# What glycerol dehydratase asks of a nanobody: a walk through one design run

The target was glycerol dehydratase from Bacillota, possibly a single domain of it.

Target sequence: MIIKKPSIFIYTNEPDSAALKETCAGIEEEGLFFELKEMEKSALDELAWHAANDSMLGSGIGIRGNHIALQMRGLDKGYNIQSYQNPTKEQCRKLGANSARAIKKLAFKE

Starting nanobody, with residues numbered sequentially along the chain shown: DVQLQASGGGSVQAGGSLRLSCVASQNISSLPWMGWYRQVPGSQRERVALIIGSITIYAGSVEGRFTISRDNAKNSIYLQMNNLKPEDSAVYYCRAYSSGNYWGQGTQVTVSS

Predicted starting complex, target first:
Amino acid sequence: MIIKKPSIFIYTNEPDSAALKETCAGIEEEGLFFELKEMEKSALDELAWHAANDSMLGSGIGIRGNHIALQMRGLDKGYNIQSYQNPTKEQCRKLGANSARAIKKLAFKE
Amino acid sequence: DVQLQASGGGSVQAGGSLRLSCVASQNISSLPWMGWYRQVPGSQRERVALIIGSITIYAGSVEGRFTISRDNAKNSIYLQMNNLKPEDSAVYYCRAYSSGNYWGQGTQVTVSS
Repeated sequence: MIIKKPSIFIYTNEPDSAALKETCAGIEEEGLFFELKEMEKSALDELAWHAANDSMLGSGIGIRGNHIALQMRGLDKGYNIQSYQNPTKEQCRKLGANSARAIKKLAFKE
Repeated sequence: DVQLQASGGGSVQAGGSLRLSCVASQNISSLPWMGWYRQVPGSQRERVALIIGSITIYAGSVEGRFTISRDNAKNSIYLQMNNLKPEDSAVYYCRAYSSGNYWGQGTQVTVSS
């Protein structure tokens, strides 16, 4: 209990439930942990940037409504790695997987 | 600390090509990402290309013309710039992240019409 597991962070504001579910599934299928936190109203770019910079792994996802973005620690706010407006379930699943694959330095799922 | 040394800039006519190189002082395979940025006088630096492992990401204005690549054995990244346009004229900087952000010295690219 003293040592927290290194996790990919998902910061949300009123996220679409299907988008969130598929994103989490994508991370799980890549074998990494995630932590969820519902945030007060914030822009998508703020959610993604803070998630990445707060994560010990340096990988983070923002979900606001039907908007989703993947970010890494150290990159400029708003210059996301991937982002979608109104993503399909498949896009959410792949983005979740890619948050883990960026850490593992594997090719992204497309 | 990561020390970065960029080179390969120069003057070319529109339509020409240049290849920029950036050598890092340490093993780049352990770095989360590296990238190329450029700055025109009076403007902020803008991201041109980013490399994360095997993943490459480009600014829309250079996509299809520029290619970022990495050679881990030489601790280097490169920017191949083809079909250069006058608006590509800028000082180009390489950037790396480790425990913080590190910038190389700029290399001037000048494209004349």

Every structure and binding effect described here was computed, not measured, and however plausible, remains a prediction.

## 1. Ser30 to Asp

The first candidate carried the mutation Ser30 to Asp, in CDR1. Set against the starting design, its predicted binding to the target was indistinguishable. Ser30 had only grazed the target's Lys105, a loop residue. Asp30 formed a hydrogen bond to Lys105 through its own backbone. An acidic side chain near a lysine sounds favorable, but the model showed no net benefit, and the contacts don't say why. Ser30 stayed.

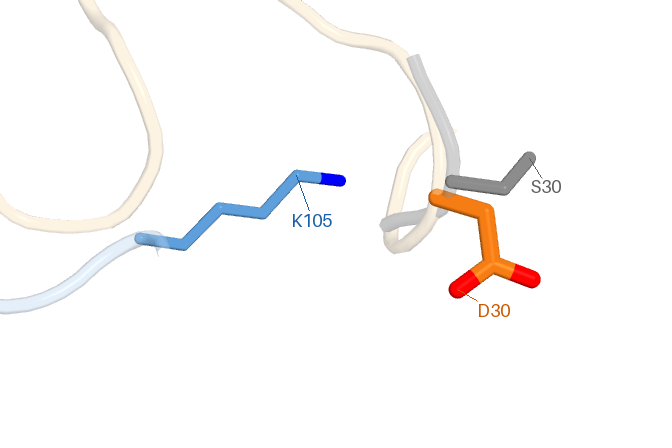
Ser30 to Asp beside the target's Lys105, with the old side chain in gray, the new one in orange and the target residue in blue. These views use one predicted model apiece and draw its polar contacts as dashes; a bond that most other predictions lack is treated as absent in the text.

## 2. Ser29 to Phe and Leu31 to Phe

Next came two CDR1 mutations together, Ser29 to Phe and Leu31 to Phe. With the pair, the binder's predicted affinity for the target rose, a plain improvement on the starting design. Yet the contacts pointed the other way: Ser29 and Leu31 had each hydrogen-bonded to Lys105 through their backbones, and neither phenylalanine held a steady contact with the target. The modelled interface therefore doesn't explain the gain, nor can we divide it between the two. Both phenylalanines were carried forward.

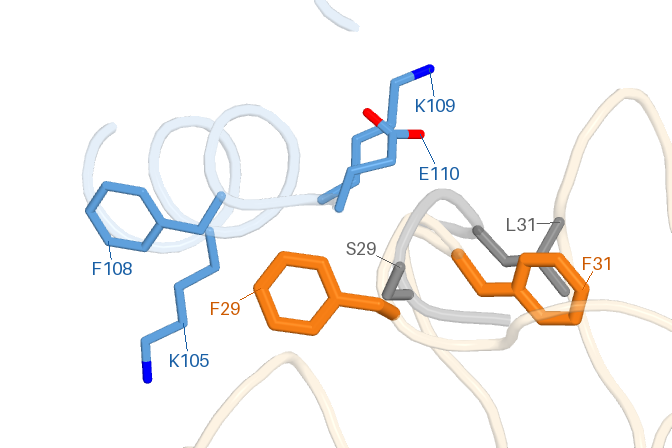
Ser29 to Phe and Leu31 to Phe, with the target's Lys105, Phe108, Lys109 and Glu110.

## 3. Phe29 to Ser and Pro32 to Arg

This candidate returned position 29 to serine and added Pro32 to Arg, also in CDR1. It was predicted to bind the target far less strongly than the best design so far. Ser29 regained its backbone hydrogen bond to Lys105. Pro32 had lightly touched the target's Met72; Arg32 instead used its side chain to hydrogen-bond to the backbone of Leu57, but it sat close to the target's Arg73. Elsewhere, the binder's Asn101 lost its hydrogen bond to Gly74. Repulsion between the two positive arginines probably hurt, though the two mutations were not separated. Phe29 and Pro32 stayed.

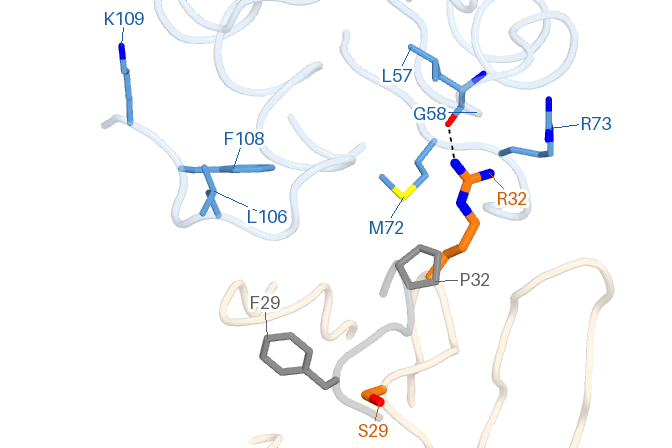
Phe29 to Ser and Pro32 to Arg, with the target's Leu57, Gly58, Met72, Arg73, Leu106, Phe108 and Lys109.

## 4. Ile55 to Ser

Here a single CDR2 residue changed: Ile55 to Ser. Against the best design so far, its predicted binding was far superior. Ile55 had no steady contact in that design. Ser55 hydrogen-bonded through its side chain to the backbone of the target's Phe108 and also lay against that residue, while the neighboring Ile52 gained contact with Phe108 too. A likely reason is polarity: serine's side chain can hydrogen-bond, and isoleucine's cannot. Ser55 was carried forward.

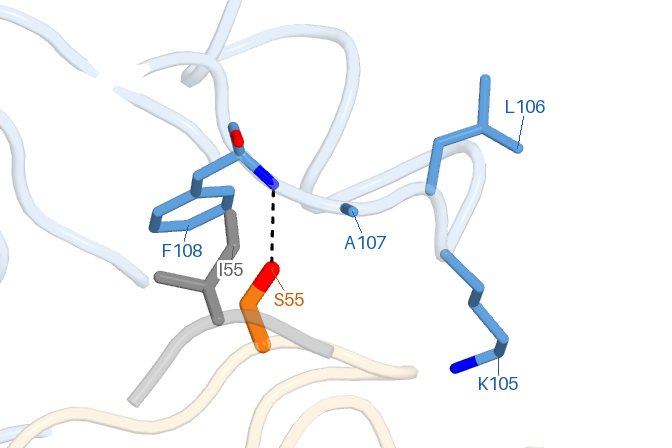
Ile55 to Ser, with the target's Lys105, Leu106, Ala107 and Phe108.

## 5. Ser30 to Asp and Gly53 to Asn

Ser30 to Asp came back, this time paired with Gly53 to Asn in CDR2. With both in place, the binder's predicted affinity rose above that of the best design so far, by a plain margin. Asp30 did no more than Ser30 had, brushing Lys105. Position 53 changed more: glycine had only skimmed Lys105, whereas Asn53 hydrogen-bonded through its side chain to the backbone of Ala102, on a target helix, and packed against Lys105. Asparagine offers a polar side chain where glycine has none, which may account for the gain, although Asn53 was not tried alone. Both mutations were kept.

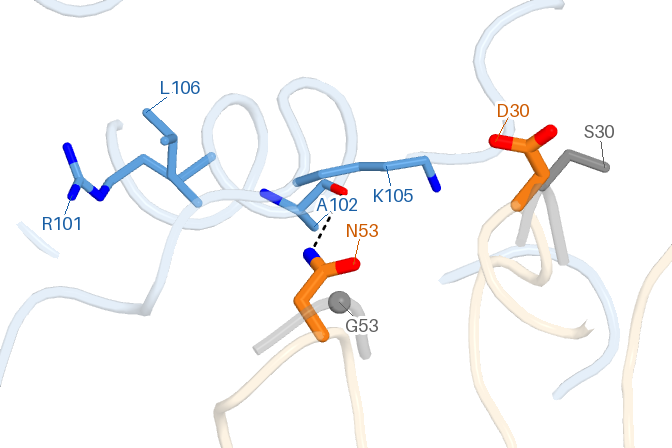
Ser30 to Asp and Gly53 to Asn, with the target's Arg101, Ala102, Lys105 and Leu106.

## 6. Pro32 to Leu and Ser99 to Asp

This candidate joined Pro32 to Leu, in CDR1, with Ser99 to Asp, in CDR3. It was predicted to bind less strongly than the best design so far. On paper it had gained: Leu32 packed against Met72, where proline had made only slight contact, and Phe29 and Phe31 both acquired backbone hydrogen bonds to Lys105. Residue 99 had no steady contact before or after. Nothing in these contacts explains the loss, and the pair alone can't assign it. Pro32 and Ser99 stayed.

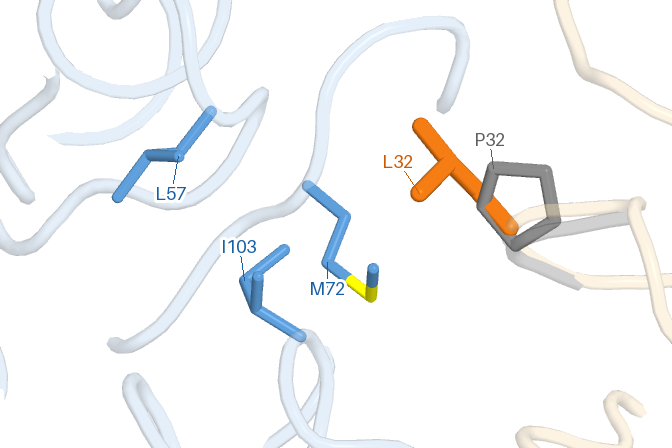
Pro32 to Leu, with the target's Leu57, Met72 and Ile103.

## 7. Pro32 to Leu

Now Pro32 to Leu stood alone. Compared with the best design so far, its predicted binding was again inferior, by a plain margin. The same contacts appeared: Leu32 against Met72, and backbone hydrogen bonds from Phe29 and Phe31 to Lys105. So leucine at 32 was enough for a loss without Ser99 to Asp. Proline's ring restricts the backbone, and losing that restraint may have carried a cost the contacts don't show. Pro32 stayed.

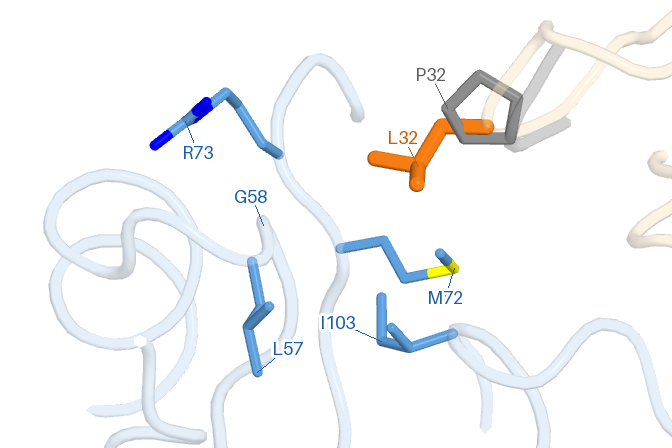
Pro32 to Leu, with the target's Leu57, Gly58, Met72, Arg73 and Ile103.

## 8. Arg95 to Ile

In CDR3, Arg95 was changed to Ile. With this mutation, predicted affinity fell far below that of the best design so far. Arg95 had formed a salt bridge with the target's Asp76 and a side-chain hydrogen bond to the backbone of Gly74, both in a loop. Ile95 kept no steady contact. The natural inference is charge: isoleucine can't pair with an aspartate. Arg95 stayed.

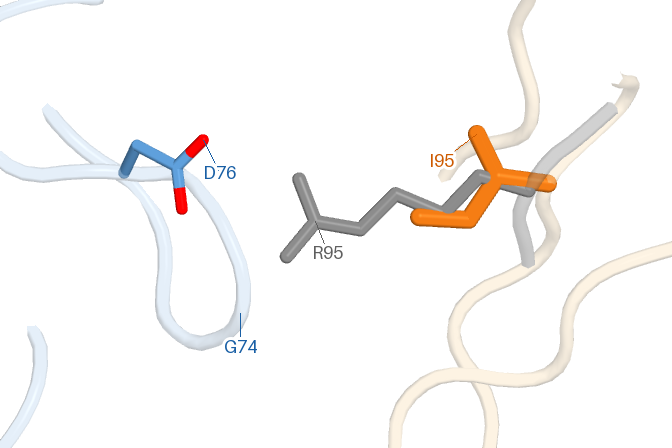
Arg95 to Ile, with the target's Gly74 and Asp76.

## 9. Leu50 to Gln and Ile52 to Lys

Two CDR2 residues changed together, Leu50 to Gln and Ile52 to Lys. The variant was predicted to bind far less strongly than the best design so far. Leu50 had packed on the target's Leu75, and Ile52 on Met72, Ile81, Ala102 and Phe108. For the variant, the model gave no placement reliable enough to read new contacts from. Putting polar and charged groups against such a greasy surface plausibly cost binding, but the two effects can't be separated. Leu50 and Ile52 stayed.

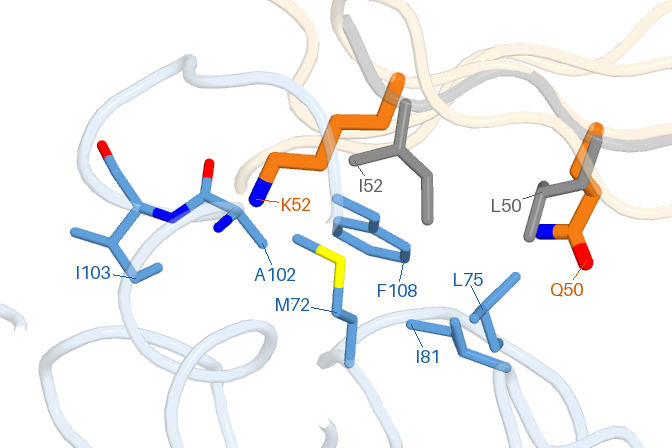
Leu50 to Gln and Ile52 to Lys, laid onto the earlier design's pose, with the target's Met72, Leu75, Ile81, Ala102, Ile103 and Phe108.

## 10. Leu50 to Val

A gentler mutation followed at the same position, Leu50 to Val. Its predicted binding was nonetheless far inferior to that of the best design so far. Val50 still packed on Leu75, as leucine had. Valine is smaller, so it may have filled the space beside Leu75 less well; being hydrophobic was evidently not sufficient in the model. Leu50 stayed.

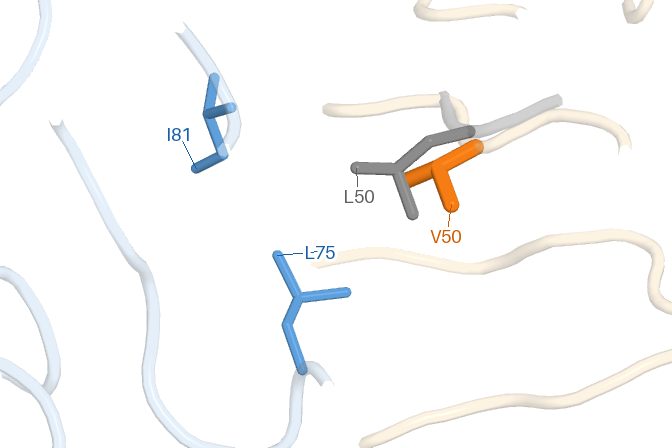
Leu50 to Val, with the target's Leu75 and Ile81.

## 11. Thr56 to Pro and Tyr97 to Lys

This candidate combined Thr56 to Pro in CDR2 with Tyr97 to Lys in CDR3. Its predicted affinity fell below that of the best design so far, plainly but not drastically. Residue 56 had no steady target contact in either form. Tyr97 had packed on Arg73 and Gly74, and Lys97 did the same. Swapping an aromatic ring for a positive charge beside Arg73 is a plausible cause, but proline's share is unknown. Thr56 and Tyr97 stayed.

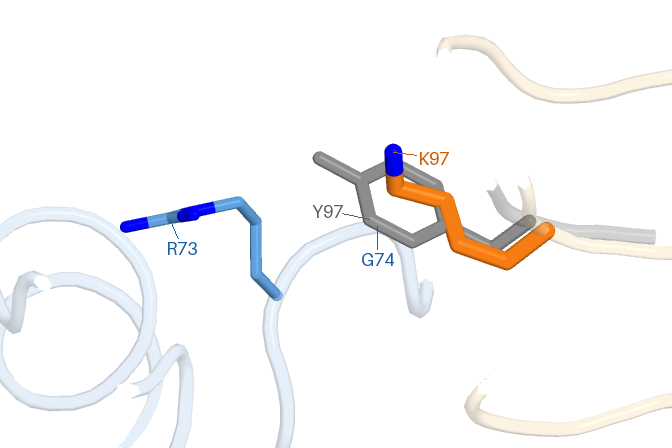
Tyr97 to Lys, with the target's Arg73 and Gly74.

## 12. Ile52 to Tyr

Ile52 to Tyr tested an aromatic residue in CDR2. The variant was predicted to bind far less strongly than the best design so far. Tyr52 still packed on Met72, Ile81 and Phe108 but lost Ala102, while Phe29 gained a backbone hydrogen bond to Lys105. Tyrosine is bulkier than isoleucine and probably fitted this pocket of contacts less well. Ile52 stayed.

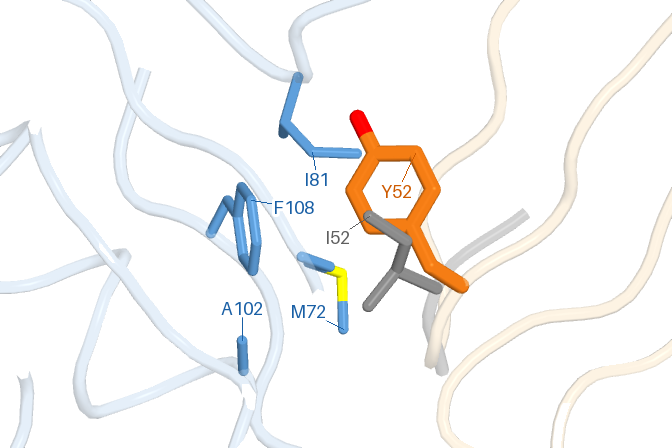
Ile52 to Tyr, with the target's Met72, Ile81, Ala102 and Phe108.

## 13. Asp30 to Asn

Back in CDR1, Asp30 was changed to Asn. Against the best design so far, predicted binding was indistinguishable. Both side chains only brushed Lys105, so removing the negative charge apparently mattered little. Asp30 stayed.

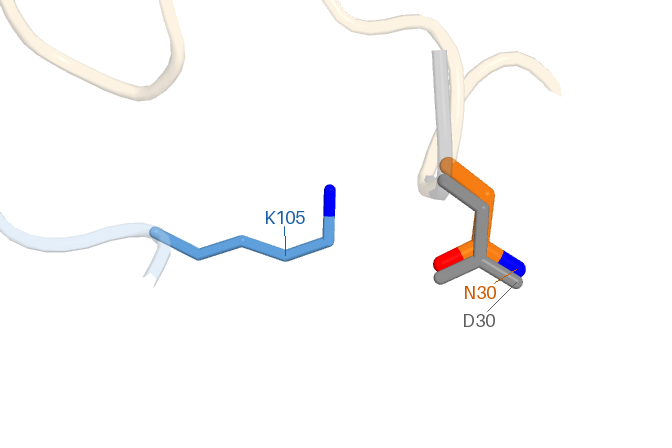
Asp30 to Asn, with the target's Lys105.

## 14. Asp30 to Asn and Ser54 to Gly

The same Asp30 to Asn was then joined by Ser54 to Gly, in CDR2. With the pair, predicted affinity fell, a plain loss against the best design so far. Asn30 now hydrogen-bonded to Lys105 through its side chain, but Ser54's slight touch on Ala107 vanished, as did the packing of Phe29 on Lys105 and of Ile52 on Ala102. Since Asp30 to Asn alone had been neutral, suspicion falls on glycine, which lacks a side chain, or on the combination. Asp30 and Ser54 stayed.

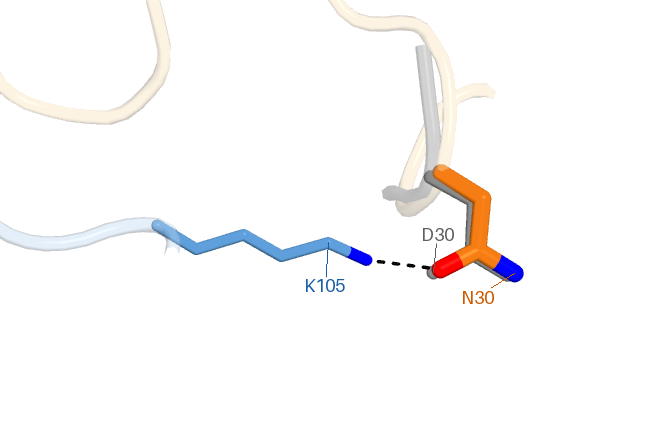
Asp30 to Asn, with the target's Lys105.

## 15. Pro32 to Leu and Asn101 to Thr

Pro32 to Leu returned, now with Asn101 to Thr in CDR3. The variant was predicted to bind less strongly than the best design so far. Leu32 again packed on Met72, and Phe29 and Phe31 again gained backbone hydrogen bonds to Lys105. Asn101 had packed on Gly74 and hydrogen-bonded to its backbone; Thr101 merely grazed it. That loss may have contributed, but Pro32 to Leu had already been unfavorable alone. Pro32 and Asn101 stayed.

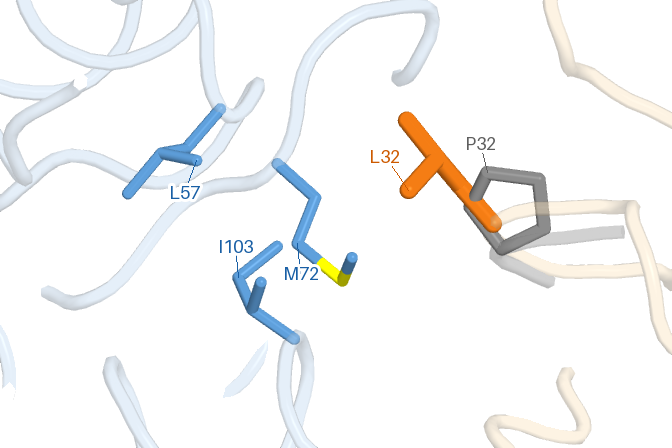
Pro32 to Leu, with the target's Leu57, Met72 and Ile103.

## 16. Trp33 to Asp

In CDR1, Trp33 was changed to Asp. Its predicted binding was far inferior to that of the best design so far. Trp33 had packed on Met72, Gly74 and Leu75 and hydrogen-bonded through its side chain to the backbone of Arg73. The variant's modelled placement was too uncertain to say what Asp33 touched. Replacing a large aromatic group with a small charged one likely gave up much of that packing. Trp33 stayed.

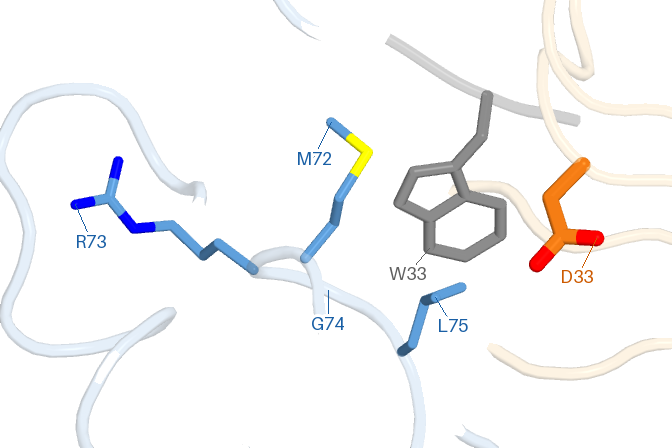
Trp33 to Asp, with the target's Met72, Arg73, Gly74 and Leu75.

## 17. Ser54 to Asp and Ser55 to Arg

This candidate changed neighbors in CDR2, Ser54 to Asp and Ser55 to Arg. With both, predicted affinity fell far below that of the best design so far. Yet new contacts abounded: Asp54 packed on Ala107 and hydrogen-bonded to the backbone of Phe108, while Arg55 formed a salt bridge with the target's Glu110, hydrogen-bonded to the backbone of Ile81 and packed on Gln82 and Phe108. Against that, Arg47 lost its hydrogen bond to Asn80, and Ile52 its contact with Ala102. The contacts as a whole don't explain so large a drop. Both serines stayed.

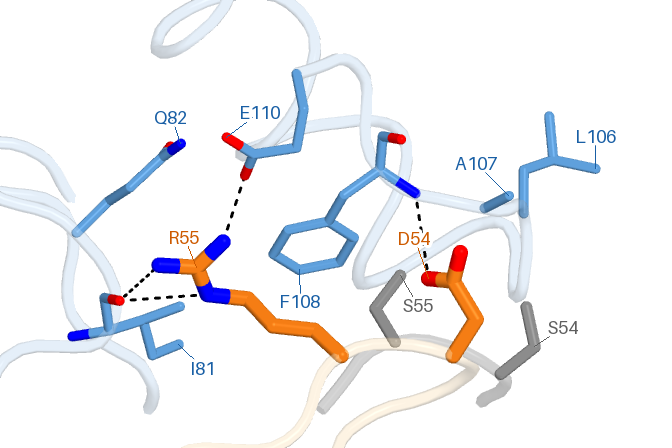
Ser54 to Asp and Ser55 to Arg, with the target's Ile81, Gln82, Leu106, Ala107, Phe108 and Glu110.

## The overall best

The overall best was the candidate from the fifth trial, with Phe29, Asp30, Phe31, Asn53 and Ser55. It was predicted to bind far more strongly than the starting design.

Final sequence: DVQLQASGGGSVQAGGSLRLSCVASQNIFDFPWMGWYRQVPGSQRERVALIINSSTIYAGSVEGRFTISRDNAKNSIYLQMNNLKPEDSAVYYCRAYSSGNYWGQGTQVTVSS

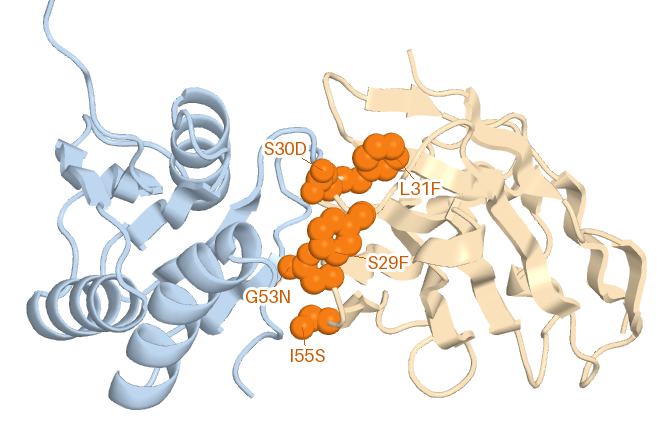
The whole final complex, with the target in pale blue, the binder in pale orange and the side chains that differ from the start as orange spheres.

## What this target wants from a binder

The predictions favor a hydrophobic center with well-placed polar contacts around it. In the binder, Leu50 and Ile52 met the target's Leu75, Met72, Ile81, Ala102 and Phe108. Position 50 favored leucine over the smaller valine, and 52 favored isoleucine over tyrosine; polar or charged replacements there also did badly, though only as a pair. Trp33 supplied a large aromatic side chain that aspartate could not replace.

At the edges, the predictions favor a positive charge at 95, facing the target's Asp76, and a small polar serine at 55, beside Phe108. Asparagine at 53 looks useful for reaching Ala102 and Lys105, though it was only tried alongside Asp30. Position 30 tolerated serine, aspartate or asparagine, depending on the background. Phenylalanines at 29 and 31 helped as a pair, for reasons the contacts leave open.

Proline is favored at 32: leucine there was unfavorable even alone, and arginine did badly in a pair. Added positive charge near the target's Arg73 is best avoided, a lesson that rests on paired mutations. Tyr97 and Asn101 are worth keeping, more tentatively, since neither was changed alone. Above all, extra contacts did not guarantee stronger predicted binding, so a new contact is a reason to test a mutation, not to trust it.